# A nanobody against a Bacteroides Arm DNA-binding domain

Our starting design is a 120-residue nanobody that lays its three CDR loops and some framework against a helix and neighbouring loops of an Arm DNA-binding domain-containing protein from Bacteroides. Every structure and binding outcome here is a computer prediction, and none has been measured.

Target: MSKVNFVLLRLKQKKQDMITSVKLMLNKSRILNNGSYPLVFQVIHNRRKKLLYTGYRVKEEVFDELEGKIMNGVSSTFTATEVVKMNRELRKMRNRIDTRIRQLER

Starting nanobody: QVQLQESGGGLVQPGGSLRLSCAASGSTFSDNTMGWYRQTPGNQRELVATISSDGTIEYADSLKGRFTISRENAENTVYLQMNSLKPEDTAIYYCKYFGFRRGFGPSIYWGQGTQVTVSS

Modelled complex:
């Protein structure tokens, strides 16, 4: 029953703890004066969570949580050109985070 | 810290024309979008027209053909030529400056607004 089963269970737990995820999301615990929320990357690495602030702030109705992007044509505040620029920069930030994570896992 | 100075509003009869100007000064951004929004009482500000520093232009669909936006990049100044004005164009017109710097969130500035009134 024995020590071998115990060791195998510990190895399975250790593998789970190495899961890394990155998600672009609204930090809804910090509503701002104009009803917008900070846009953040949630990074989970070795069961530790960190929020990386993008400097972007948007209202909930203009952010697509499923696709992780600012929606075009929804906001009276942003034009199509502005949305394209913002989403492009957010994608570049994500790529830098992904690259940094790969470097740390080596 | 961008400062915006608007001018050119006023009272005009239906069918008339006005030209709005907005000059940006201070710590401006080379990559920017400037434009005009308008607001009537009880409603949200709505897009009229924008023009980016690379020359890309957008108009509200309902205003095509009557309004023309242009800019002088060297002076960070945007103009809105409004022709064939209708009573429905009566509103406060606001200049917007959207400044973009890579690696940072956008910087958004609004002017104080200039009244446009179209009435007999």
């Amino acid at each position: 029953m024995s020590k071998v089963n115990f060791v195998l269970l510990r190895l399975k737990q250790k593998k789970q703890d190495m899961i890394t995820s990155v998600k672009l999301m609204l930090n809804k615990s910090r509503i701002l004066n104009n009803g917008s929320y900070p846009l953040v990357f949630q990074v989970i690495h070795n069961r530790r969570k960190k929020l990386l602030y993008t400097g972007y702030r948007v209202k909930e109705e203009v952010f697509d949580e499923l696709e992780g992007k600012i929606m075009n044509g929804v906001s009276s505040t942003f034009t199509a050109t502005e949305v394209v620029k913002m989403n492009r920069e957010l994608r570049k930030m994500r790529n830098r985070i992904d690259t940094r994570i790969r470097q740390l896992e080596r | 810290q961008v400062q915006l100075q608007e001018s050119g509003g006023g009272l005009v009869q239906p069918g008339g024309s006005l030209r709005l100007s907005c000059a940006a000064s201070g710590s401006t951004f080379s990559d920017n979008t400037m434009g005009w929004y308008r607001q009537t009482p009880g409603n949200q500000r709505e897009l009229v027209a924008t023009i980016s520093s690379d020359g890309t232009i957008e108009y509200a669909d309902s205003l095509k053909g009557r309004f023309t936006i242009s800019r002088e990049n060297a002076e960070n100044t945007v103009y809105l030529q409004m022709n064939s004005l209708k009573p429905e164009d009566t509103a406060i017109y606001y200049c917007k400056y959207f400044g973009f710097r890579r690696g940072f969130g956008p910087s958004i500035y609004w002017g104080q607004g200039t009244q446009v009134t179209v009435s007999s």

Residues are numbered sequentially along each chain, without an antibody numbering scheme. The nanobody's framework and CDR2 meet the target's T77 to T81, where a loop enters the helix. CDR1 faces the target's E82 and K85, while CDR3 spans the helix and the loop carrying its Y56. Mutations are always in the nanobody, and each mutant is made from and compared with the template, the best design so far.

## CDR1 and CDR2 at the start of the helix

T50 in CDR2 rests against the target's T79. Does the T50->V mutant bind more tightly than the template?

Prediction: No, about as tightly, so the template stays. Valine has nearly the shape of threonine and keeps the contact, suggesting that the hydroxyl adds little.

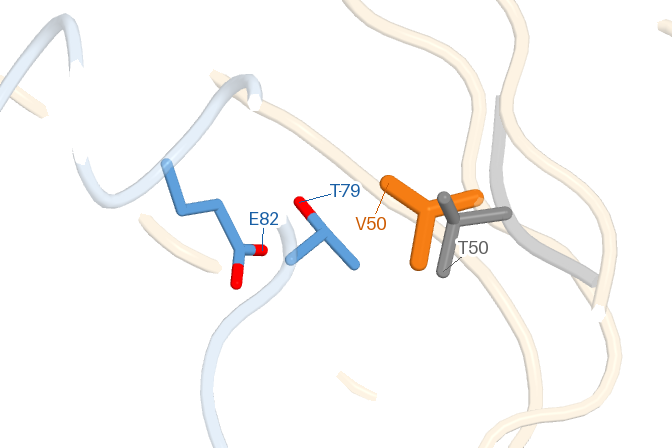
T50->V beside the target's T79 and E82, with the old side chain gray, the new one orange and target residues blue. Here and below, any dashes link polar atoms that lie close in one sampled model; the text follows the consensus of the predictions, so the two can differ.

T33 in CDR1 leans on the target's E82, and S52 in CDR2 just grazes its K85. Does binding drop after T33->V + S52->L?

Prediction: Yes, it drops. The model finds no reliable pose. Losing a hydroxyl beside a charge or crowding a small site could be responsible, but this pair cannot tell us which.

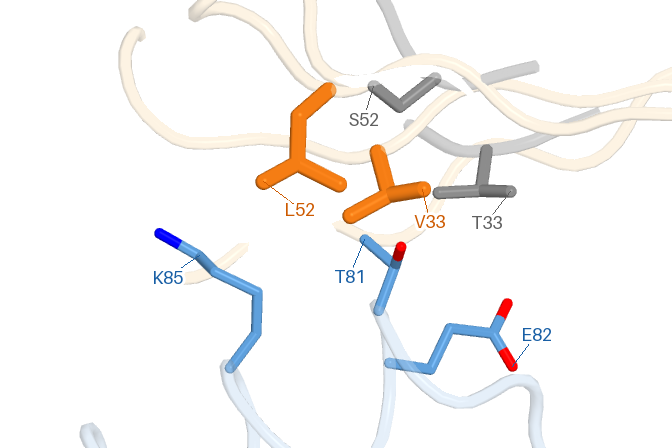
T33->V + S52->L with the target's T81, E82 and K85.

## The CDR3 tip and a CDR2 site

G105 in CDR3 brushes the target's T54, G55 and Y56. Does G105->W weaken or strengthen binding?

Prediction: It weakens binding, and the placement becomes uncertain. Tryptophan may be too large, or the loop may need a bend that glycine makes easily.

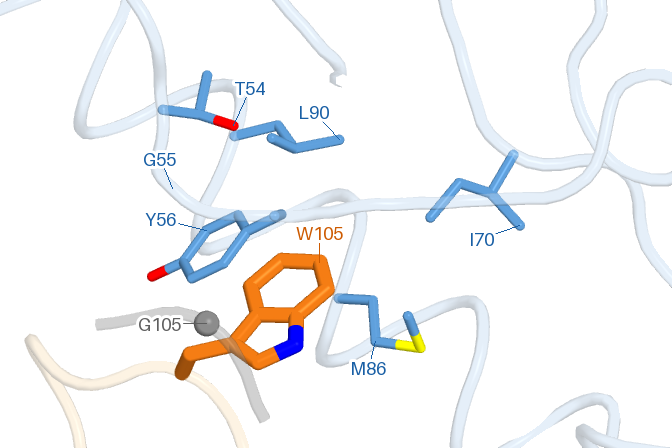
G105->W near the target's T54, G55, Y56, M86 and L90.

R102 in CDR3 holds its positive charge close to the target's K92, also positive. What happens to affinity with R102->L?

Prediction: Affinity rises, and this mutant becomes the template. Leucine nestles among the target's T54, Y56, E89, L90 and M93, and the nanobody's G103 forms a backbone hydrogen bond with that T54. Relief of repulsion is a likely reason, perhaps helped by the new packing.

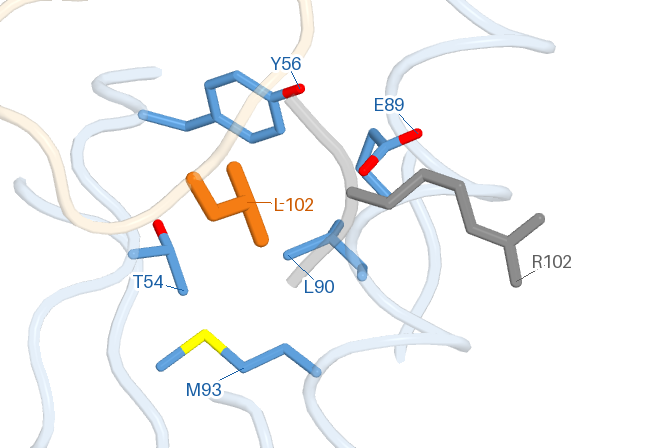
R102->L with the target's T54, Y56, E89, L90 and M93, the old binder overlaid on the new pose.

L102 now occupies that largely hydrophobic patch. Does the L102->N mutant bind more tightly still?

Prediction: Yes, more tightly, and we carry it forward. N102 gives up the patch and makes backbone hydrogen bonds with the target's E89 and R96. The nanobody's G103, T33 and Q44 gain hydrogen bonds to the target's E89, E82 and K59, respectively. Leucine's packing is evidently dispensable: both replacements remove the positive charge, and asparagine may also let the loop settle better along the helix.

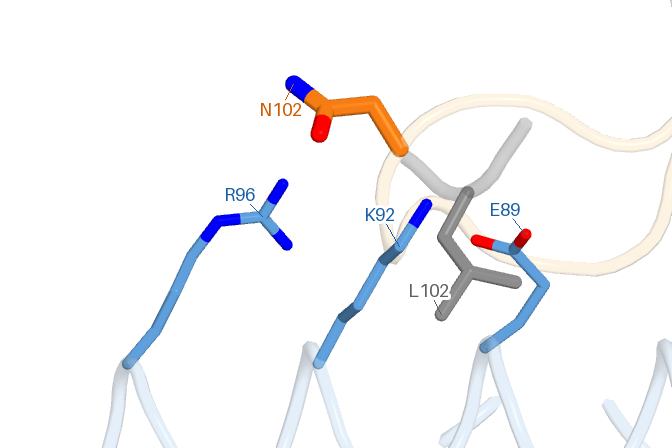
L102->N with the target's E89, K92 and R96, the old binder overlaid on the new pose.

T56 in CDR2 only just reaches the target's T81, while F104 in CDR3 skims its Y56, E89, M93 and R96. Does binding fall after T56->I + F104->L?

Prediction: No, it rises, and both mutations join the template. I56 sits against the target's T81, while L104 remains in light contact. The target's E89 gains packing from the nanobody's F100 and a backbone hydrogen bond from its R101. Better cover for T81 or a less bulky CDR3 could each help, and neither mutation can claim the credit alone.

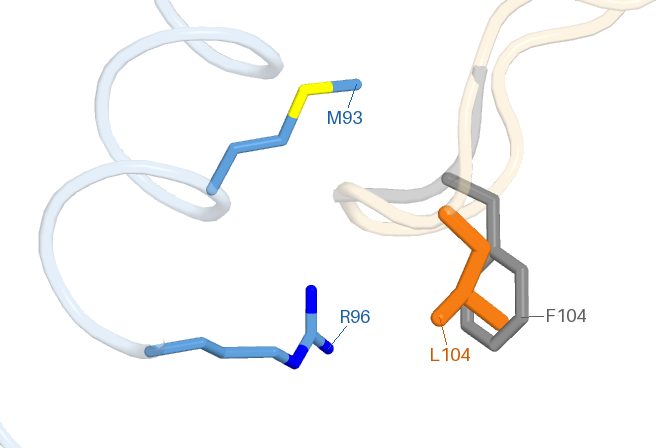
F104->L beside the target's M93 and R96.

## The centre and its charged rim

Back in CDR2, T50 still lies against the target's T79. Does T50->S weaken or strengthen binding?

Prediction: Neither; it is about steady, and we keep threonine. Serine makes only slight contact with the target's T79 and E82. Since valine is also tolerated, neither the methyl nor the hydroxyl seems essential.

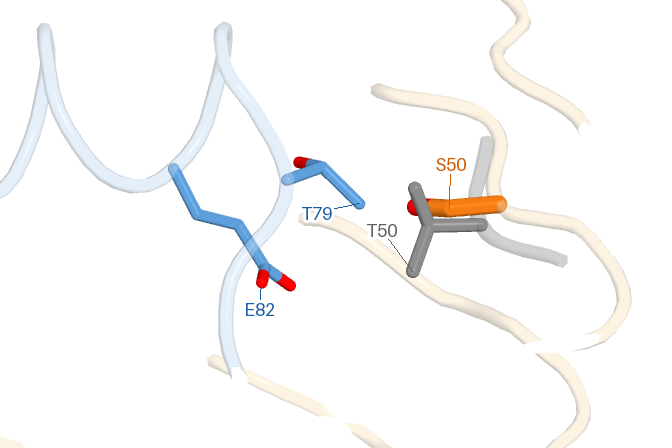
T50->S beside the target's T79 and E82.

Within CDR3, F98 is surrounded by the target's Y56, F78, E82 and M86. N102 hydrogen-bonds to its K92 and, through the backbone, to its E89 and R96. What happens to affinity with F98->R + N102->D?

Prediction: Affinity falls sharply, and no dependable pose emerges. Arginine would put a charge in a mostly hydrophobic pocket, while aspartate could be repelled by the target's E89. Either or both may be to blame.

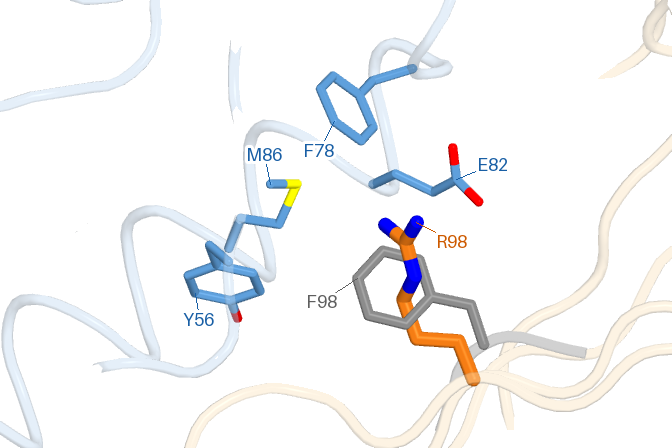
F98->R, one mutation of the pair, among the target's Y56, F78, E82 and M86.

D31 in CDR1 forms salt bridges with the target's K85 and R88. Does the D31->T mutant bind more tightly than the template?

Prediction: No, far less tightly, with no trustworthy pose. Short, neutral threonine cannot make those salt bridges, which probably help anchor CDR1.

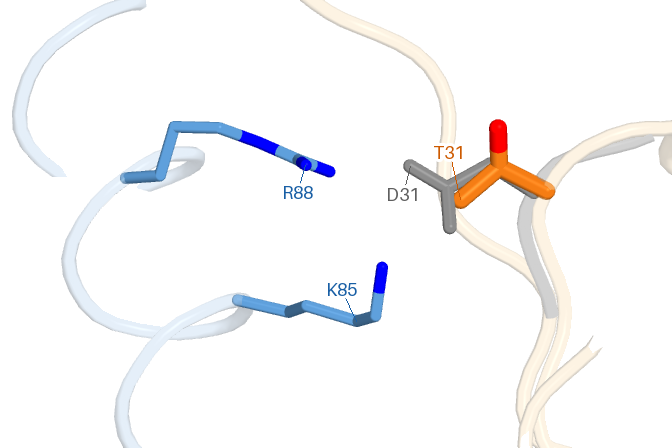
D31->T with the target's K85 and R88, the mutant overlaid on the earlier pose.

E58 in CDR2 hydrogen-bonds to the target's T79 and T81 and to the backbone of its A80 and T81, while lying against T79 and A80. Does binding go down after E58->K?

Prediction: Yes, a long way, and the model cannot place the nanobody with confidence. The first turn of a helix exposes backbone NH groups and a partial positive charge. That suits a carboxylate and probably disfavors lysine.

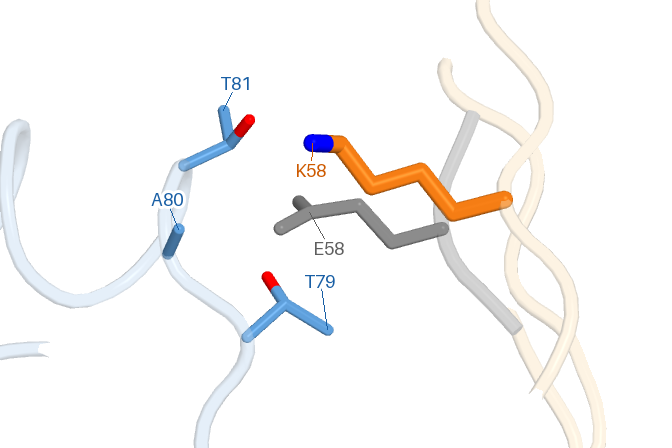
E58->K at the target's T79, A80 and T81.

## CDR3 against the target's loop

P106 in CDR3 presses against the target's G55 and Y56. Does P106->T weaken or strengthen binding?

Prediction: It weakens binding. Threonine finds no lasting contact, and the nanobody's R101 loses its backbone bond to the target's E89. Proline probably supplies both a packing surface and stiffness for the loop.

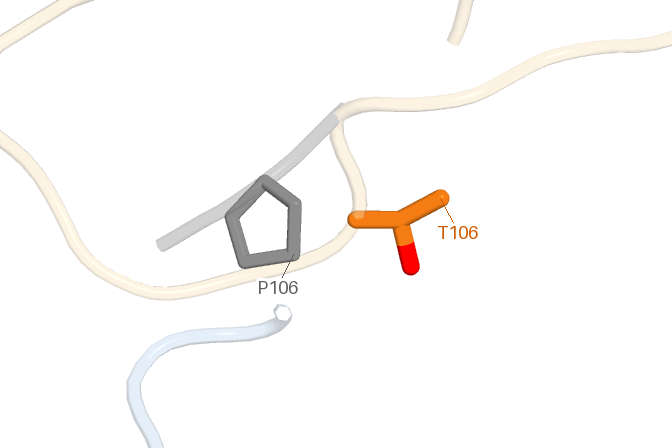
P106->T, the old binder overlaid on the new pose, with no target residue close enough to draw.

With P106 still against that loop, what happens to affinity when we introduce P106->E?

Prediction: Affinity falls. Glutamate makes a salt bridge with the target's R57, and the nanobody's D54 gains one with the target's K85. But the loop packing disappears, along with hydrogen bonds from the nanobody's T33 and R101. New salt bridges apparently do not repay the loss of proline's fit.

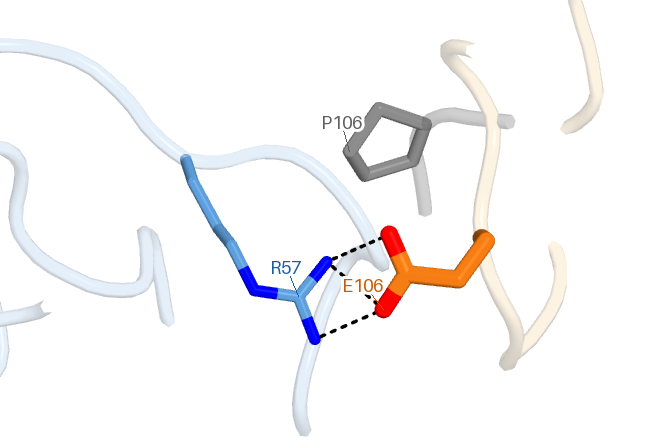
P106->E with the target's R57, the old binder overlaid on the new pose.

## Along the helix face

S52 in CDR2 lightly touches the target's T81 and K85. Does S52->L, on its own, give tighter binding than the template?

Prediction: No, much weaker binding. Leucine reaches the target's T81, but the pose shifts. The nanobody's D31 loses its bridge to the target's R88 and approaches the like-charged E89, while the nanobody's E58 lets go of the target's A80. Extra bulk seems to displace these anchors, which might also explain the earlier pairing with T33->V.

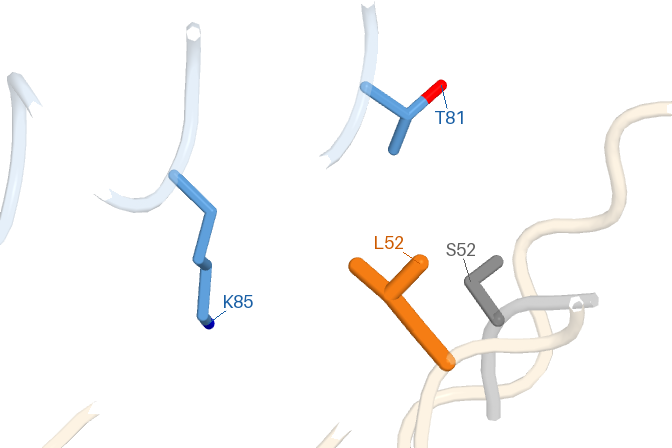
S52->L beside the target's T81 and K85.

E58 caps the helix at the target's T79, A80 and T81. Does binding decline after E58->D?

Prediction: No, it stays about level, and the template is unchanged. The shorter aspartate loses the backbone bonds and the contact with the target's A80, but keeps hydrogen bonds to its T79 and T81. Taken with the lysine result, this suggests that the charge and those remaining bonds matter more than reach.

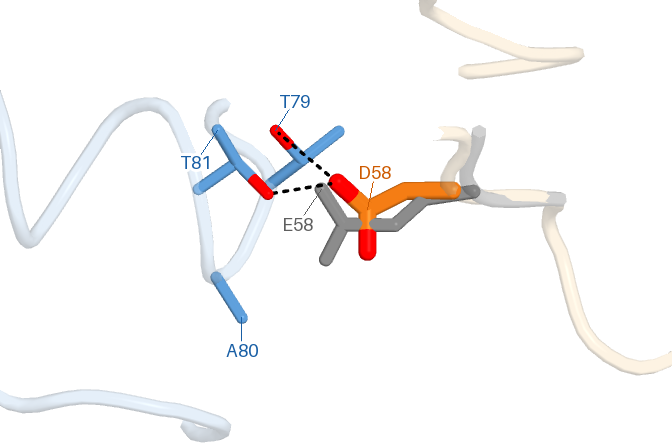
E58->D at the target's T79, A80 and T81.

D31 still pairs with the target's K85 and R88. Does D31->N weaken or strengthen binding?

Prediction: It weakens binding, though less severely than threonine does. Asparagine keeps a hydrogen bond to the target's K85, but both salt bridges go. Aspartate's shape seems to preserve part of the interaction, with the rest needing its charge.

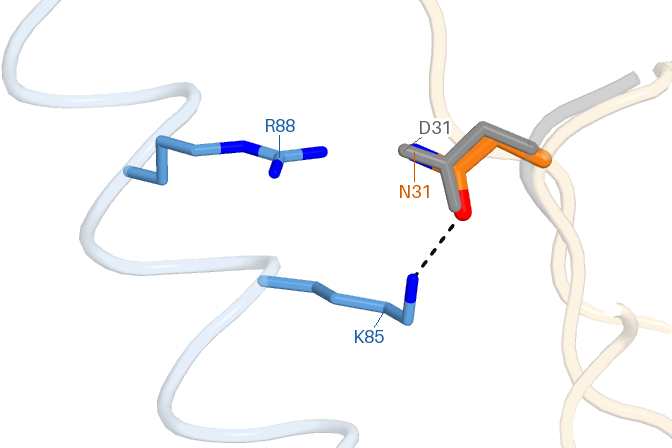
D31->N with the target's K85 and R88.

F98 in CDR3 fills the space between the target's Y56, F78, E82 and M86. What happens to affinity with F98->I?

Prediction: Affinity falls steeply. Isoleucine still meets the target's F78 and E82 but misses its Y56 and M86, and the nanobody's R101 and N102 each lose a hydrogen bond. Being hydrophobic appears insufficient; the broad ring probably spans the pocket and supports the loop.

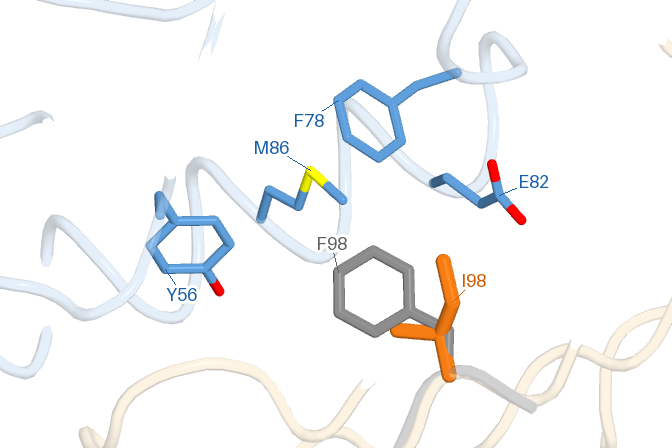
F98->I among the target's Y56, F78, E82 and M86.

## What this target wants

The best design carries T56->I + R102->N + F104->L. It is predicted to bind far better than the start, with a confidently modelled interface.

Final nanobody: QVQLQESGGGLVQPGGSLRLSCAASGSTFSDNTMGWYRQTPGNQRELVATISSDGIIEYADSLKGRFTISRENAENTVYLQMNSLKPEDTAIYYCKYFGFRNGLGPSIYWGQGTQVTVSS

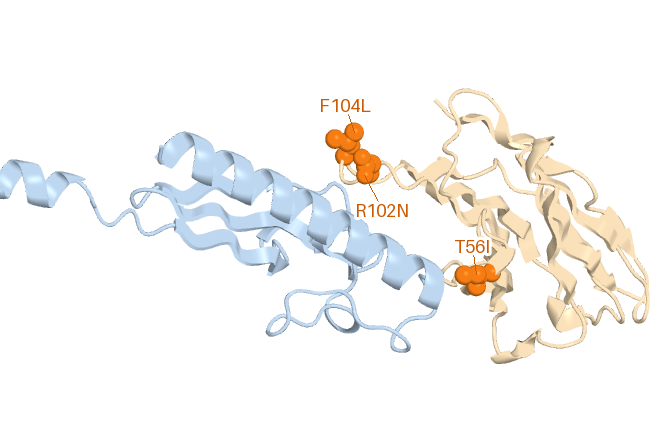
The final complex, with the target pale blue, the nanobody pale orange and the side chains that differ from the start as orange spheres.

The predictions favor a nanobody with an aromatic centre and acidic anchors. F98 fills the pocket by the target's Y56, F78 and M86. D31 meets the target's K85 and R88, and either glutamate or aspartate at nanobody position 58 suits the start of the helix. The nanobody's K96 and T33, never changed alone, engage the target's E82.

In CDR3, the predictions favor neutral, polar N102, with the surrounding backbone bonded to the target's E89 and R96, and proline at 106 against the target's G55 and Y56. I56 and L104 are supported only as a pair, and nanobody position 50 accepts threonine, valine or serine. The changes to avoid in the nanobody are positive charge at 58 or 102, bulk at 52 or 105, and loss of the charge at 31 or the rings at 98 and 106.